The target is a bacterial ChrR-like cupin domain-containing protein.

Target sequence: MKEGWFVGDFEPTAYRTPAAEVCFKHHAKGEAWATHYHAMATEINLVVRGTMRANGQEFREGDIFVVDPGEVIAPEFLSDCELVVVKVPSLPGDKYPA

Starting binder sequence: MKKKLKKYSAKDKKAIKKPKKEAKSPKEYLIYAVIEFLANVFDEIKEFRKKNSDKNSKEEIIKIIIENTPEFLVELEEILKLLKKQ

Backbone model:
Amino acid sequence: MKEGWFVGDFEPTAYRTPAAEVCFKHHAKGEAWATHYHAMATEINLVVRGTMRANGQEFREGDIFVVDPGEVIAPEFLSDCELVVVKVPSLPGDKYPA
Amino acid sequence: MKKKLKKYSAKDKKAIKKPKKEAKSPKEYLIYAVIEFLANVFDEIKEFRKKNSDKNSKEEIIKIIIENTPEFLVELEEILKLLKKQ
């Protein structure tokens, strides 16, 4: 498992594929997270538990939001949060500081 | 002004399935296929936690996600082939 990612085009992995990367992430309330973007991949996020904010929008349990390639995001975690994140396609290293 | 991110609800699968069925491009279909996968995973995580309120480990949640992954990836790989032709 690579930094919480367990599906994708990398090793080690639970399921190797170039089609997608999938992870399950836990973020603590107030956890610092750097502003970033993905050049090529579309990131699609499910909030399983908690409340977070990104780009002036609030997302909570059951919400799904889409981050297009090139879109800058700086997430804020307003509570402990659990997310399932999918990136399509799997492009390890496609995360850049902004 | 930052653009607002597109937002969907895992709790409203009709609002996901209808646009998926009516998708007008492989890219649009791809996005809804992922959203549908996440909505299914959300339901299974919620159902698991309802039945196992005293067993809520990260490993069990990851197992649920992995079990939903093979069928999703078959669909996704087909869609990605179509995108490469465009």

All structures and binding outcomes described here were computed, and none was measured.

The first step changed the binder's Lys2 to Gln and Ile61 to Ala, and was predicted to be tolerated. Gln2, in the N-terminal loop, rested on the target's Asn55 as lysine had. Ala61, in helix 3, still reached the target's Phe24 despite its small size. The starting binder remained the working design.

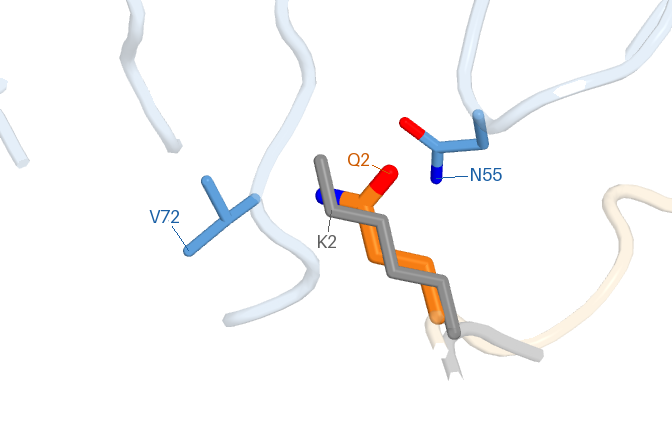
Binder Lys2 to Gln near the target's Asn55 and Val72, with the old side chain gray, the new one orange and target residues blue. The close-ups each come from a single predicted structure, whose polar contacts are dashed; the description keeps to bonds found in a majority of the models.

Lys46 to Arg, Ile65 to Thr and Thr69 to Val left predicted affinity about level and were not kept. In helix 2, Arg46 lost the salt bridge to the target's Glu61. In helix 3, Thr65 kept the target's Phe6 but released Phe24 and Val84, while Val69 added the target's Tyr15 to its contact with Val7. Gains and losses may have cancelled.

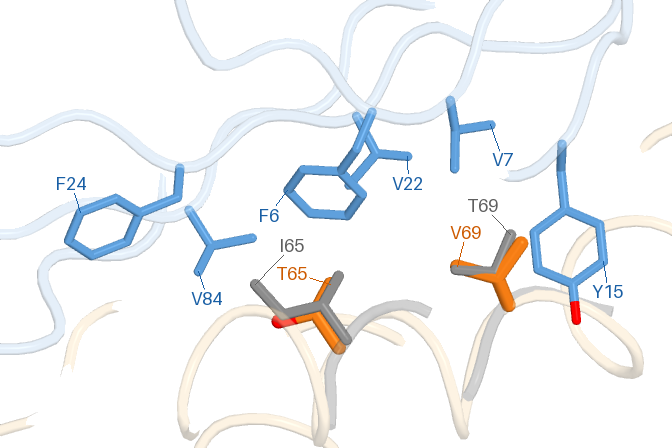
Binder Ile65 to Thr and Thr69 to Val, with the target's Phe6, Val7, Tyr15, Phe24 and Val84.

With Leu30 to Met, Phe42 to Tyr and Leu73 to Ile, the modelled interface improved. Tyr42, in helix 2, stayed against the target's Leu46, Glu61 and Gly62, giving up Val48 but hydrogen bonding to Glu61. Tyrosine plausibly suits this boundary between nonpolar and acidic surface. Met30 kept the target's Val88, and Ile73 extended from the target's Tyr15 and Thr17 to Ala19. No single mutation could be credited, and all three entered the working design.

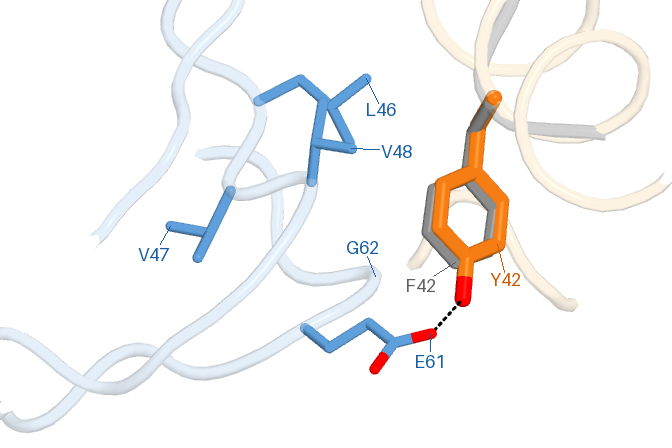
Binder Phe42 to Tyr among the target's Leu46, Val48, Glu61 and Gly62.

Next came Lys27 to Tyr and Ile66 to Leu, which were predicted to strengthen binding. Lys27, in helix 2, had made no lasting contact, whereas Tyr27 lay against the target's Thr42 and hydrogen bonded to Thr42 and Asp68. Leu66 touched the target's Phe6 and Ala14 just as isoleucine had, so the tyrosine seemed the likelier contributor, though it was not tested alone. Both were carried forward.

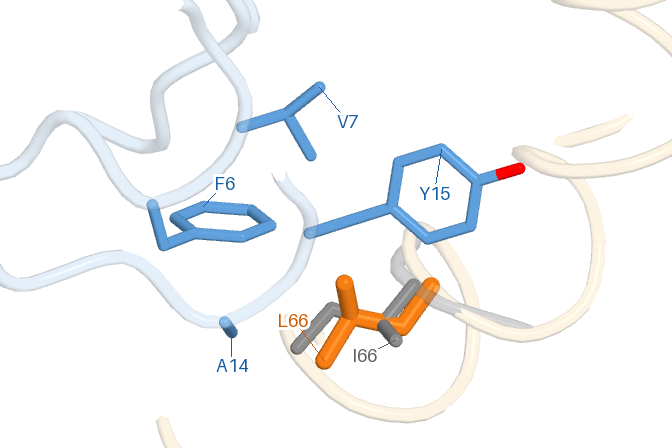
Binder Ile66 to Leu beside the target's Phe6, Val7, Ala14 and Tyr15.

Lys6 to His and Leu76 to Ile made little predicted difference and were dropped. Binder position 6 bonded to the target's Val66 backbone to backbone, which histidine could do as well as lysine. Ile76, in helix 3, kept the target's Ala19 and lost Val88 without evident cost.

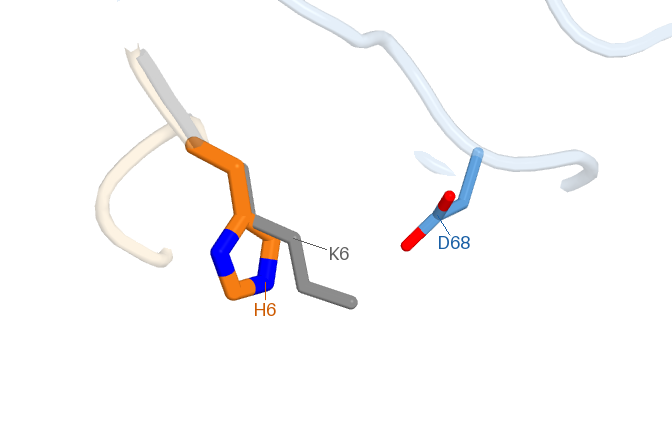
Binder Lys6 to His near the target's Asp68.

Predicted affinity decreased with Lys2 to Ile and Lys6 to Trp, and the working design stayed as it was. Ile2 still touched the target's Asn55, and Trp6 preserved the backbone bond to the target's Val66, so the contacts did not explain the decline.

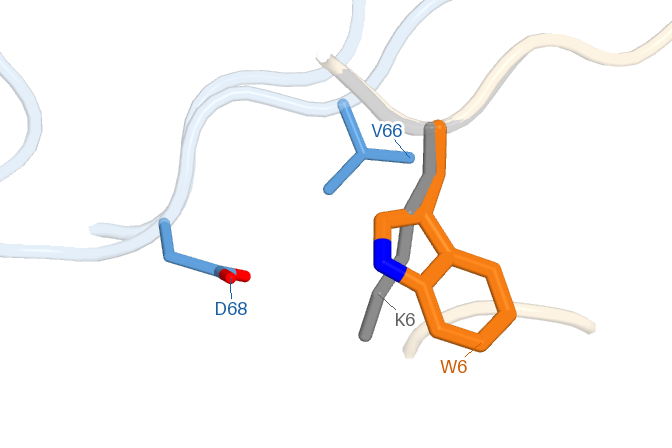
Binder Lys6 to Trp with the target's Val66 and Asp68.

Lys2 to His and Lys3 to Tyr were predicted to be tolerated but were not adopted. Both new residues only grazed the target's Asn55, and binder position 3 lost its backbone hydrogen bond to that residue. The tip of this loop apparently contributed little.

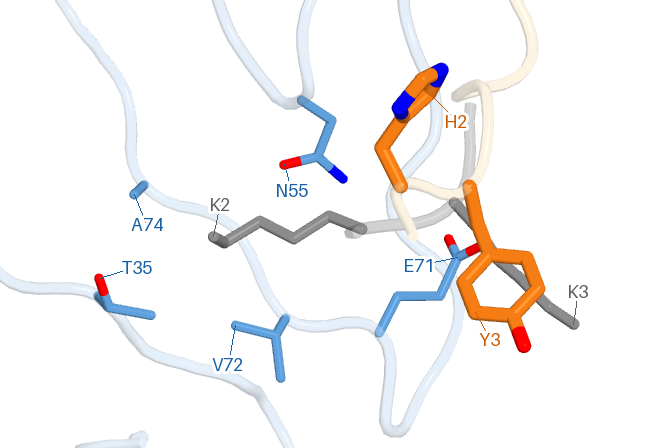
Binder Lys2 to His and Lys3 to Tyr near the target's Asn55, Glu71 and Val72.

After Lys7 to Arg, Ile35 to Ala and Ile61 to Thr, the modelled interaction was much the same. Arg7, in the binder's short strand, retained the positive charge and the salt bridge to the target's Asp63, adding a hydrogen bond to the target's Glu58 backbone. The smaller Ala35 and Thr61 still met the target's Ile64 and Phe24, respectively. None was retained.

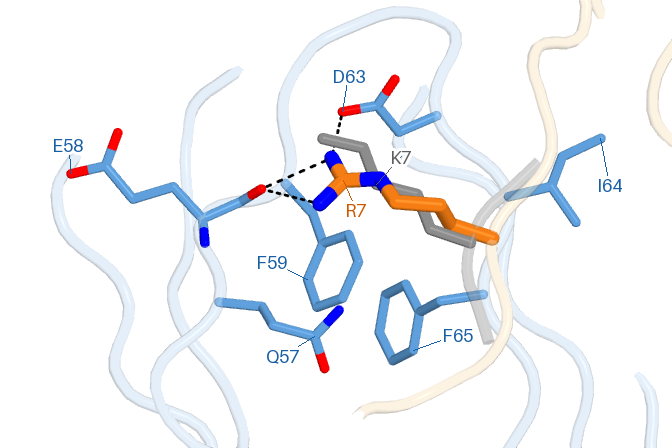
Binder Lys7 to Arg with the target's Glu58, Phe59 and Asp63.

The step combining Leu5 to Ala, Ile35 to Arg and Ile45 to Leu was predicted to weaken binding and was discarded. Leu5 had nestled among the target's Ala54, Asn55, Phe59 and Phe65, but alanine kept only the backbone bond to the target's Gln57. Arg35 brought a charge beside the target's nonpolar Ile64 and hardly reached it. Either change could have mattered, while Leu45 kept its contact with the target's Val48.

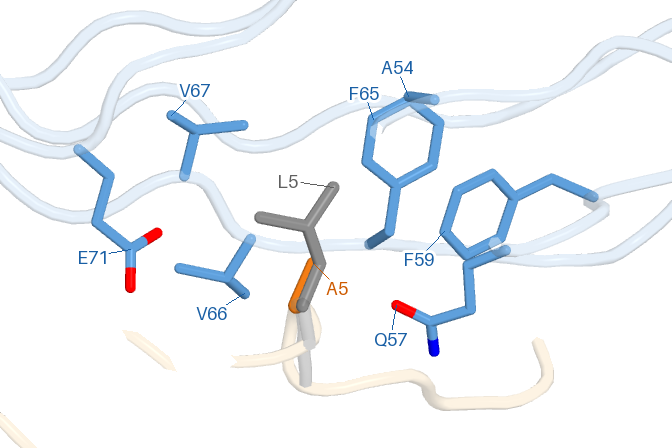
Binder Leu5 to Ala with the target's Ala54, Gln57, Phe59 and Phe65.

When Ala10 to Pro was paired with Ile45 to Phe, the modelled interface deteriorated. Proline has no amide hydrogen to donate, and binder position 10 lost its backbone bond to the target's Gly62 along with its contact with Ile64. Phe45 still touched the target's Val48, but the binder's nearby Arg49 switched its salt bridge from the target's Glu82 to Glu61. The broken backbone bond was a plausible cause, and neither mutation was kept.

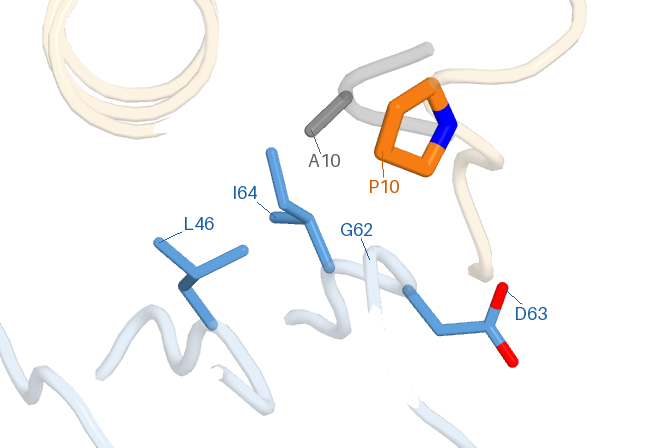
Binder Ala10 to Pro beside the target's Gly62, Asp63 and Ile64.

Leu38 to Phe and Phe72 to Tyr were predicted to be damaging and were set aside. Leu38, in helix 2, sat among the target's Ile44, Leu46, Ile64, Val84 and Val86. Phenylalanine kept these and added the target's Asn45, but may have crowded a well-filled site. In helix 3, Tyr72 lost the target's Val86, and binder residues 73 and 76 left the target's Ala19. More contacts at one position did not guarantee a better fit overall.

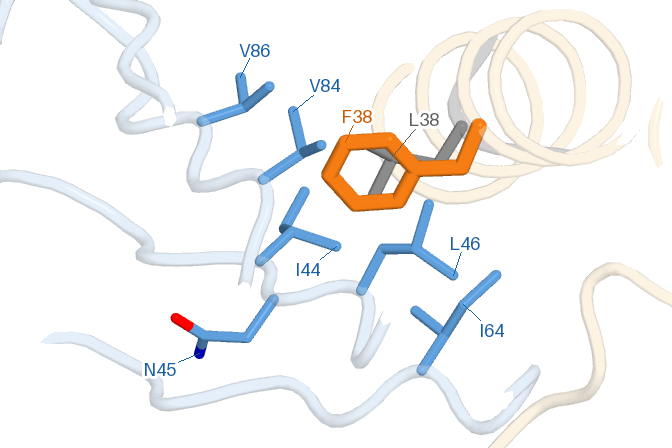
Binder Leu38 to Phe among the target's Ile44, Asn45, Leu46, Ile64, Val84 and Val86.

Predicted affinity held steady with Lys46 to Tyr and Ile61 to Phe, so the working design was unchanged. Tyr46 merely brushed the target's Glu61, as lysine did by this stage. Phe61 met the target's Phe24, as alanine and threonine had, suggesting that this position was indifferent to size.

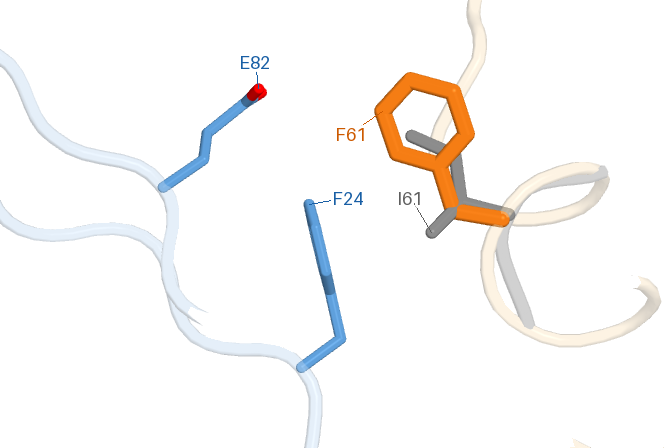
Binder Ile61 to Phe near the target's Phe24 and Glu82.

The modelled interaction got weaker with Lys4 to Pro and Ile31 to Tyr, which were rejected. Pro4 nearly lost touch with the target's Gln57, and the binder's Lys3 lost its backbone bond to the target's Asn55, perhaps because proline constrained the loop. Tyr31, in helix 2, kept the target's Val66, although its bulk could also have been responsible.

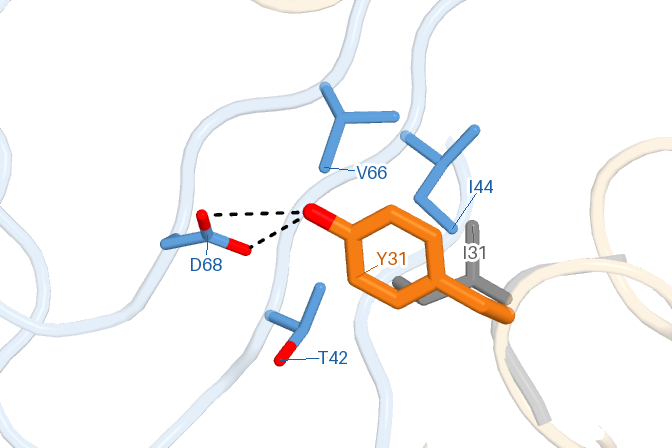
Binder Ile31 to Tyr with the target's Thr42, Ile44, Val66 and Asp68.

Leu5 to Ser, Ala10 to Trp and Lys11 to Arg lowered predicted affinity and were not carried forward. Ser5 gained a hydrogen bond to the target's Glu71 but abandoned Ala54, Asn55 and Phe59. Trp10 kept the backbone bond to the target's Gly62 yet, like proline, lost Ile64. Arg11 formed a salt bridge with the target's Asp63 while approaching the like-charged Arg60. The new polar contacts seemingly could not repay the lost packing.

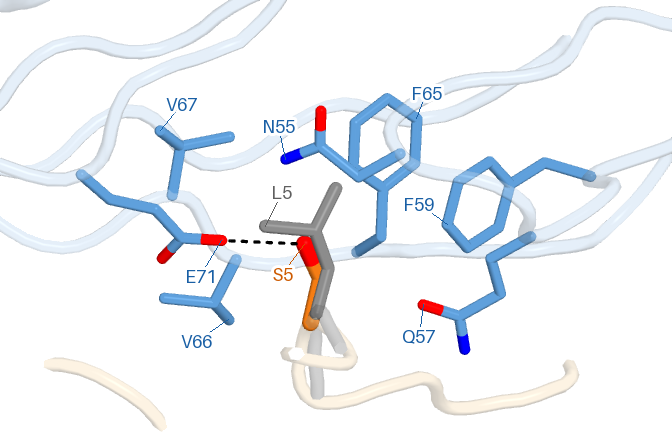
Binder Leu5 to Ser with the target's Asn55, Gln57, Phe59, Phe65 and Glu71.

Met1 to Ser and Tyr8 to Val were predicted to be advantageous, and both joined the working design. Val8 kept the backbone pairing with the target's Ile64 while giving up tyrosine's contact with Val66, which the binder's Lys6 now leaned on. Ser1 only skimmed the target's Glu71, but the binder's Lys3 gained a salt bridge to the target's Asp68. Valine favors strands and may have helped this segment settle, though the two mutations were not separated.

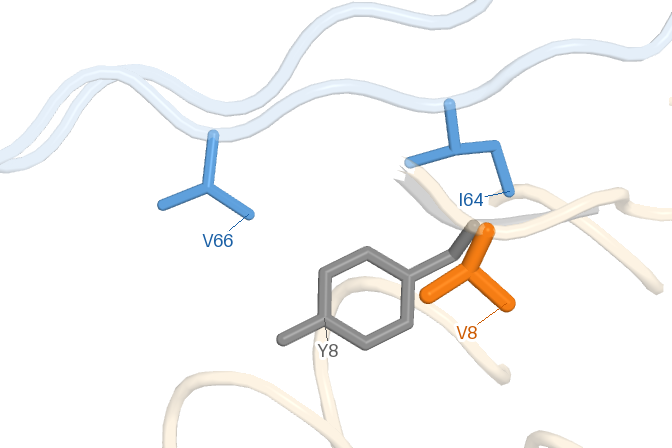
Binder Tyr8 to Val beside the target's Ile64 and Val66.

Lys2 to Arg, Lys4 to Met and Ile65 to Val had no clear effect on predicted binding and were left out. Arg2 and Met4 maintained the contacts with the target's Asn55 and Gln57. Val65, still branched and nonpolar, held the target's Phe6 and Val84 and also reached Val22.

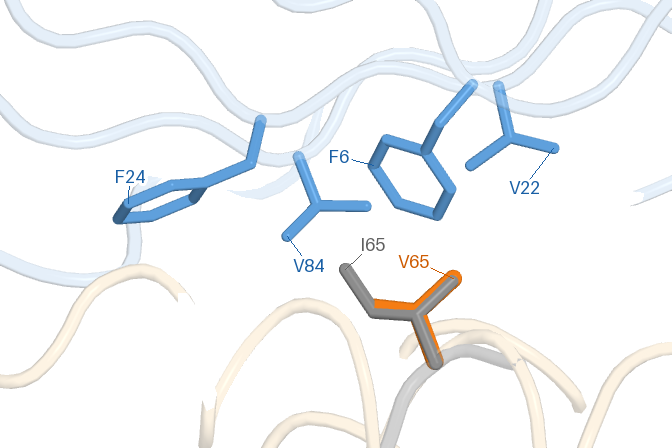
Binder Ile65 to Val among the target's Phe6, Val22, Phe24 and Val84.

The modelled interface was similarly unmoved by Lys3 to Glu, Lys6 to Arg and Ile35 to Ala, and none was adopted. Glu3 forfeited the salt bridge to the target's Asp68 and the backbone bonds to Asn55 and Glu71, suggesting these were dispensable. Arg6 engaged the target's Val66 as lysine had, and Ala35 again sufficed against the target's Ile64.

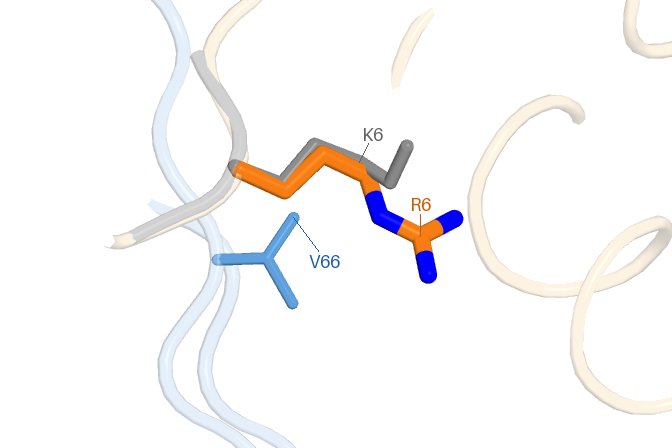
Binder Lys6 to Arg next to the target's Val66.

Met30 to Phe, Lys58 to Gln and Ile65 to Arg were predicted to weaken binding sharply and were discarded. Phe30 and Gln58 kept their contacts with the target's Val88 and Phe24. Arg65 lost the target's Val84, and further along helix 3, Thr69 came away from the target's Val7 and Tyr15, and Phe72 from Val86. Threonine at position 65 had also lost Val84 and was tolerated, so a long, charged side chain on this nonpolar surface was the likelier problem, though not an isolated one.

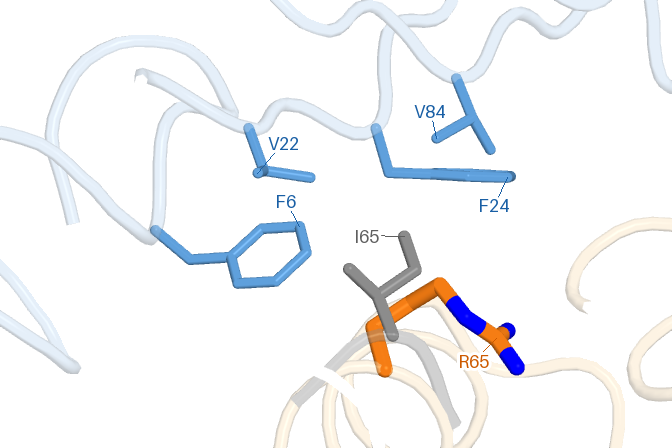
Binder Ile65 to Arg among the target's Phe6, Val22, Phe24 and Val84.

Lys2 to Arg with Leu5 to Val left predicted affinity essentially unchanged and was not kept. Arg2 stayed on the target's Asn55. Val5 lost its packing against the target's Asn55 and Glu71 but, unlike alanine or serine, held both Phe59 and Phe65, suggesting that these rings were the important partners.

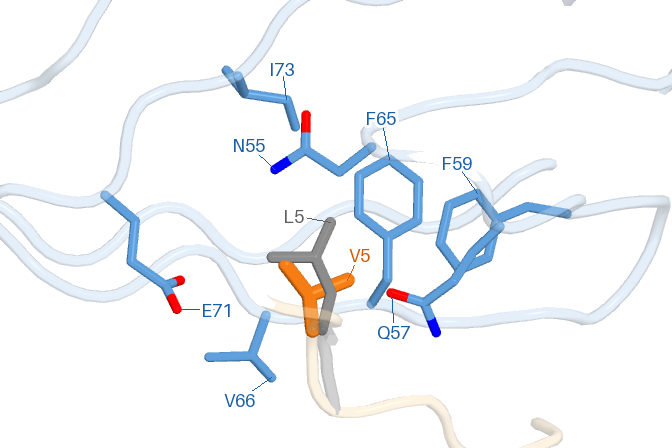
Binder Leu5 to Val with the target's Asn55, Phe59, Phe65 and Glu71.

The best design carried Met1 to Ser, Tyr8 to Val, Lys27 to Tyr, Leu30 to Met, Phe42 to Tyr, Ile66 to Leu and Leu73 to Ile. It was predicted to bind far better than the starting binder, with a confidently modelled interface.

Its sequence: SKKKLKKVSAKDKKAIKKPKKEAKSPYEYMIYAVIEFLANVYDEIKEFRKKNSDKNSKEEIIKIILENTPEFIVELEEILKLLKKQ

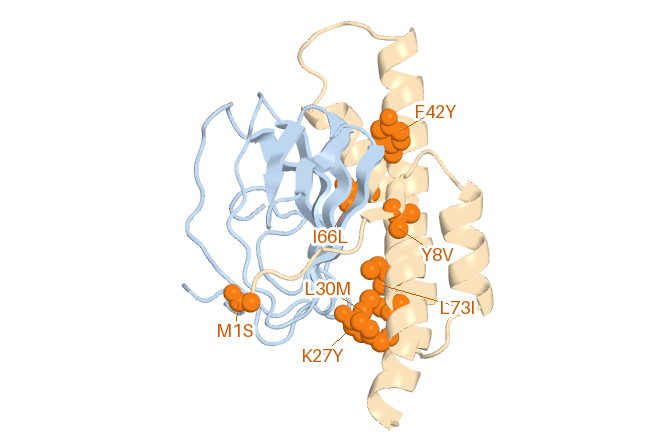
The final complex, with the target pale blue, the binder pale orange and side chains that differ from the start shown as orange spheres.

The predictions favored a binder that paired its backbone with the target's Gly62, Ile64 and Val66 and laid two helices across the neighboring nonpolar surface. In the N-terminal segment, they favored leucine or valine at binder position 5 against the target's Phe59 and Phe65, a positive residue at 7 for the target's Asp63, valine at 8 and alanine at 10. On the helices, they favored leucine at 38 among the target's aliphatic residues, a compact, uncharged residue at 65 against the target's Phe6, and nonpolar residues at 30, 66, 72 and 73. Tyrosines at 27 and 42 appeared to suit the polar margins, bonding to the target's Thr42, Asp68 and Glu61. Binder positions 2, 3, 46 and 61 accepted varied side chains.

Since mutations came in groups, the warnings are inferences. The predictions disfavored designs with arginine at binder position 65 or 35, alanine or serine at 5, proline at 4 or 10, leucine or phenylalanine at 45, tyrosine at 72, or larger aromatic side chains at 6, 10, 30, 31 or 38.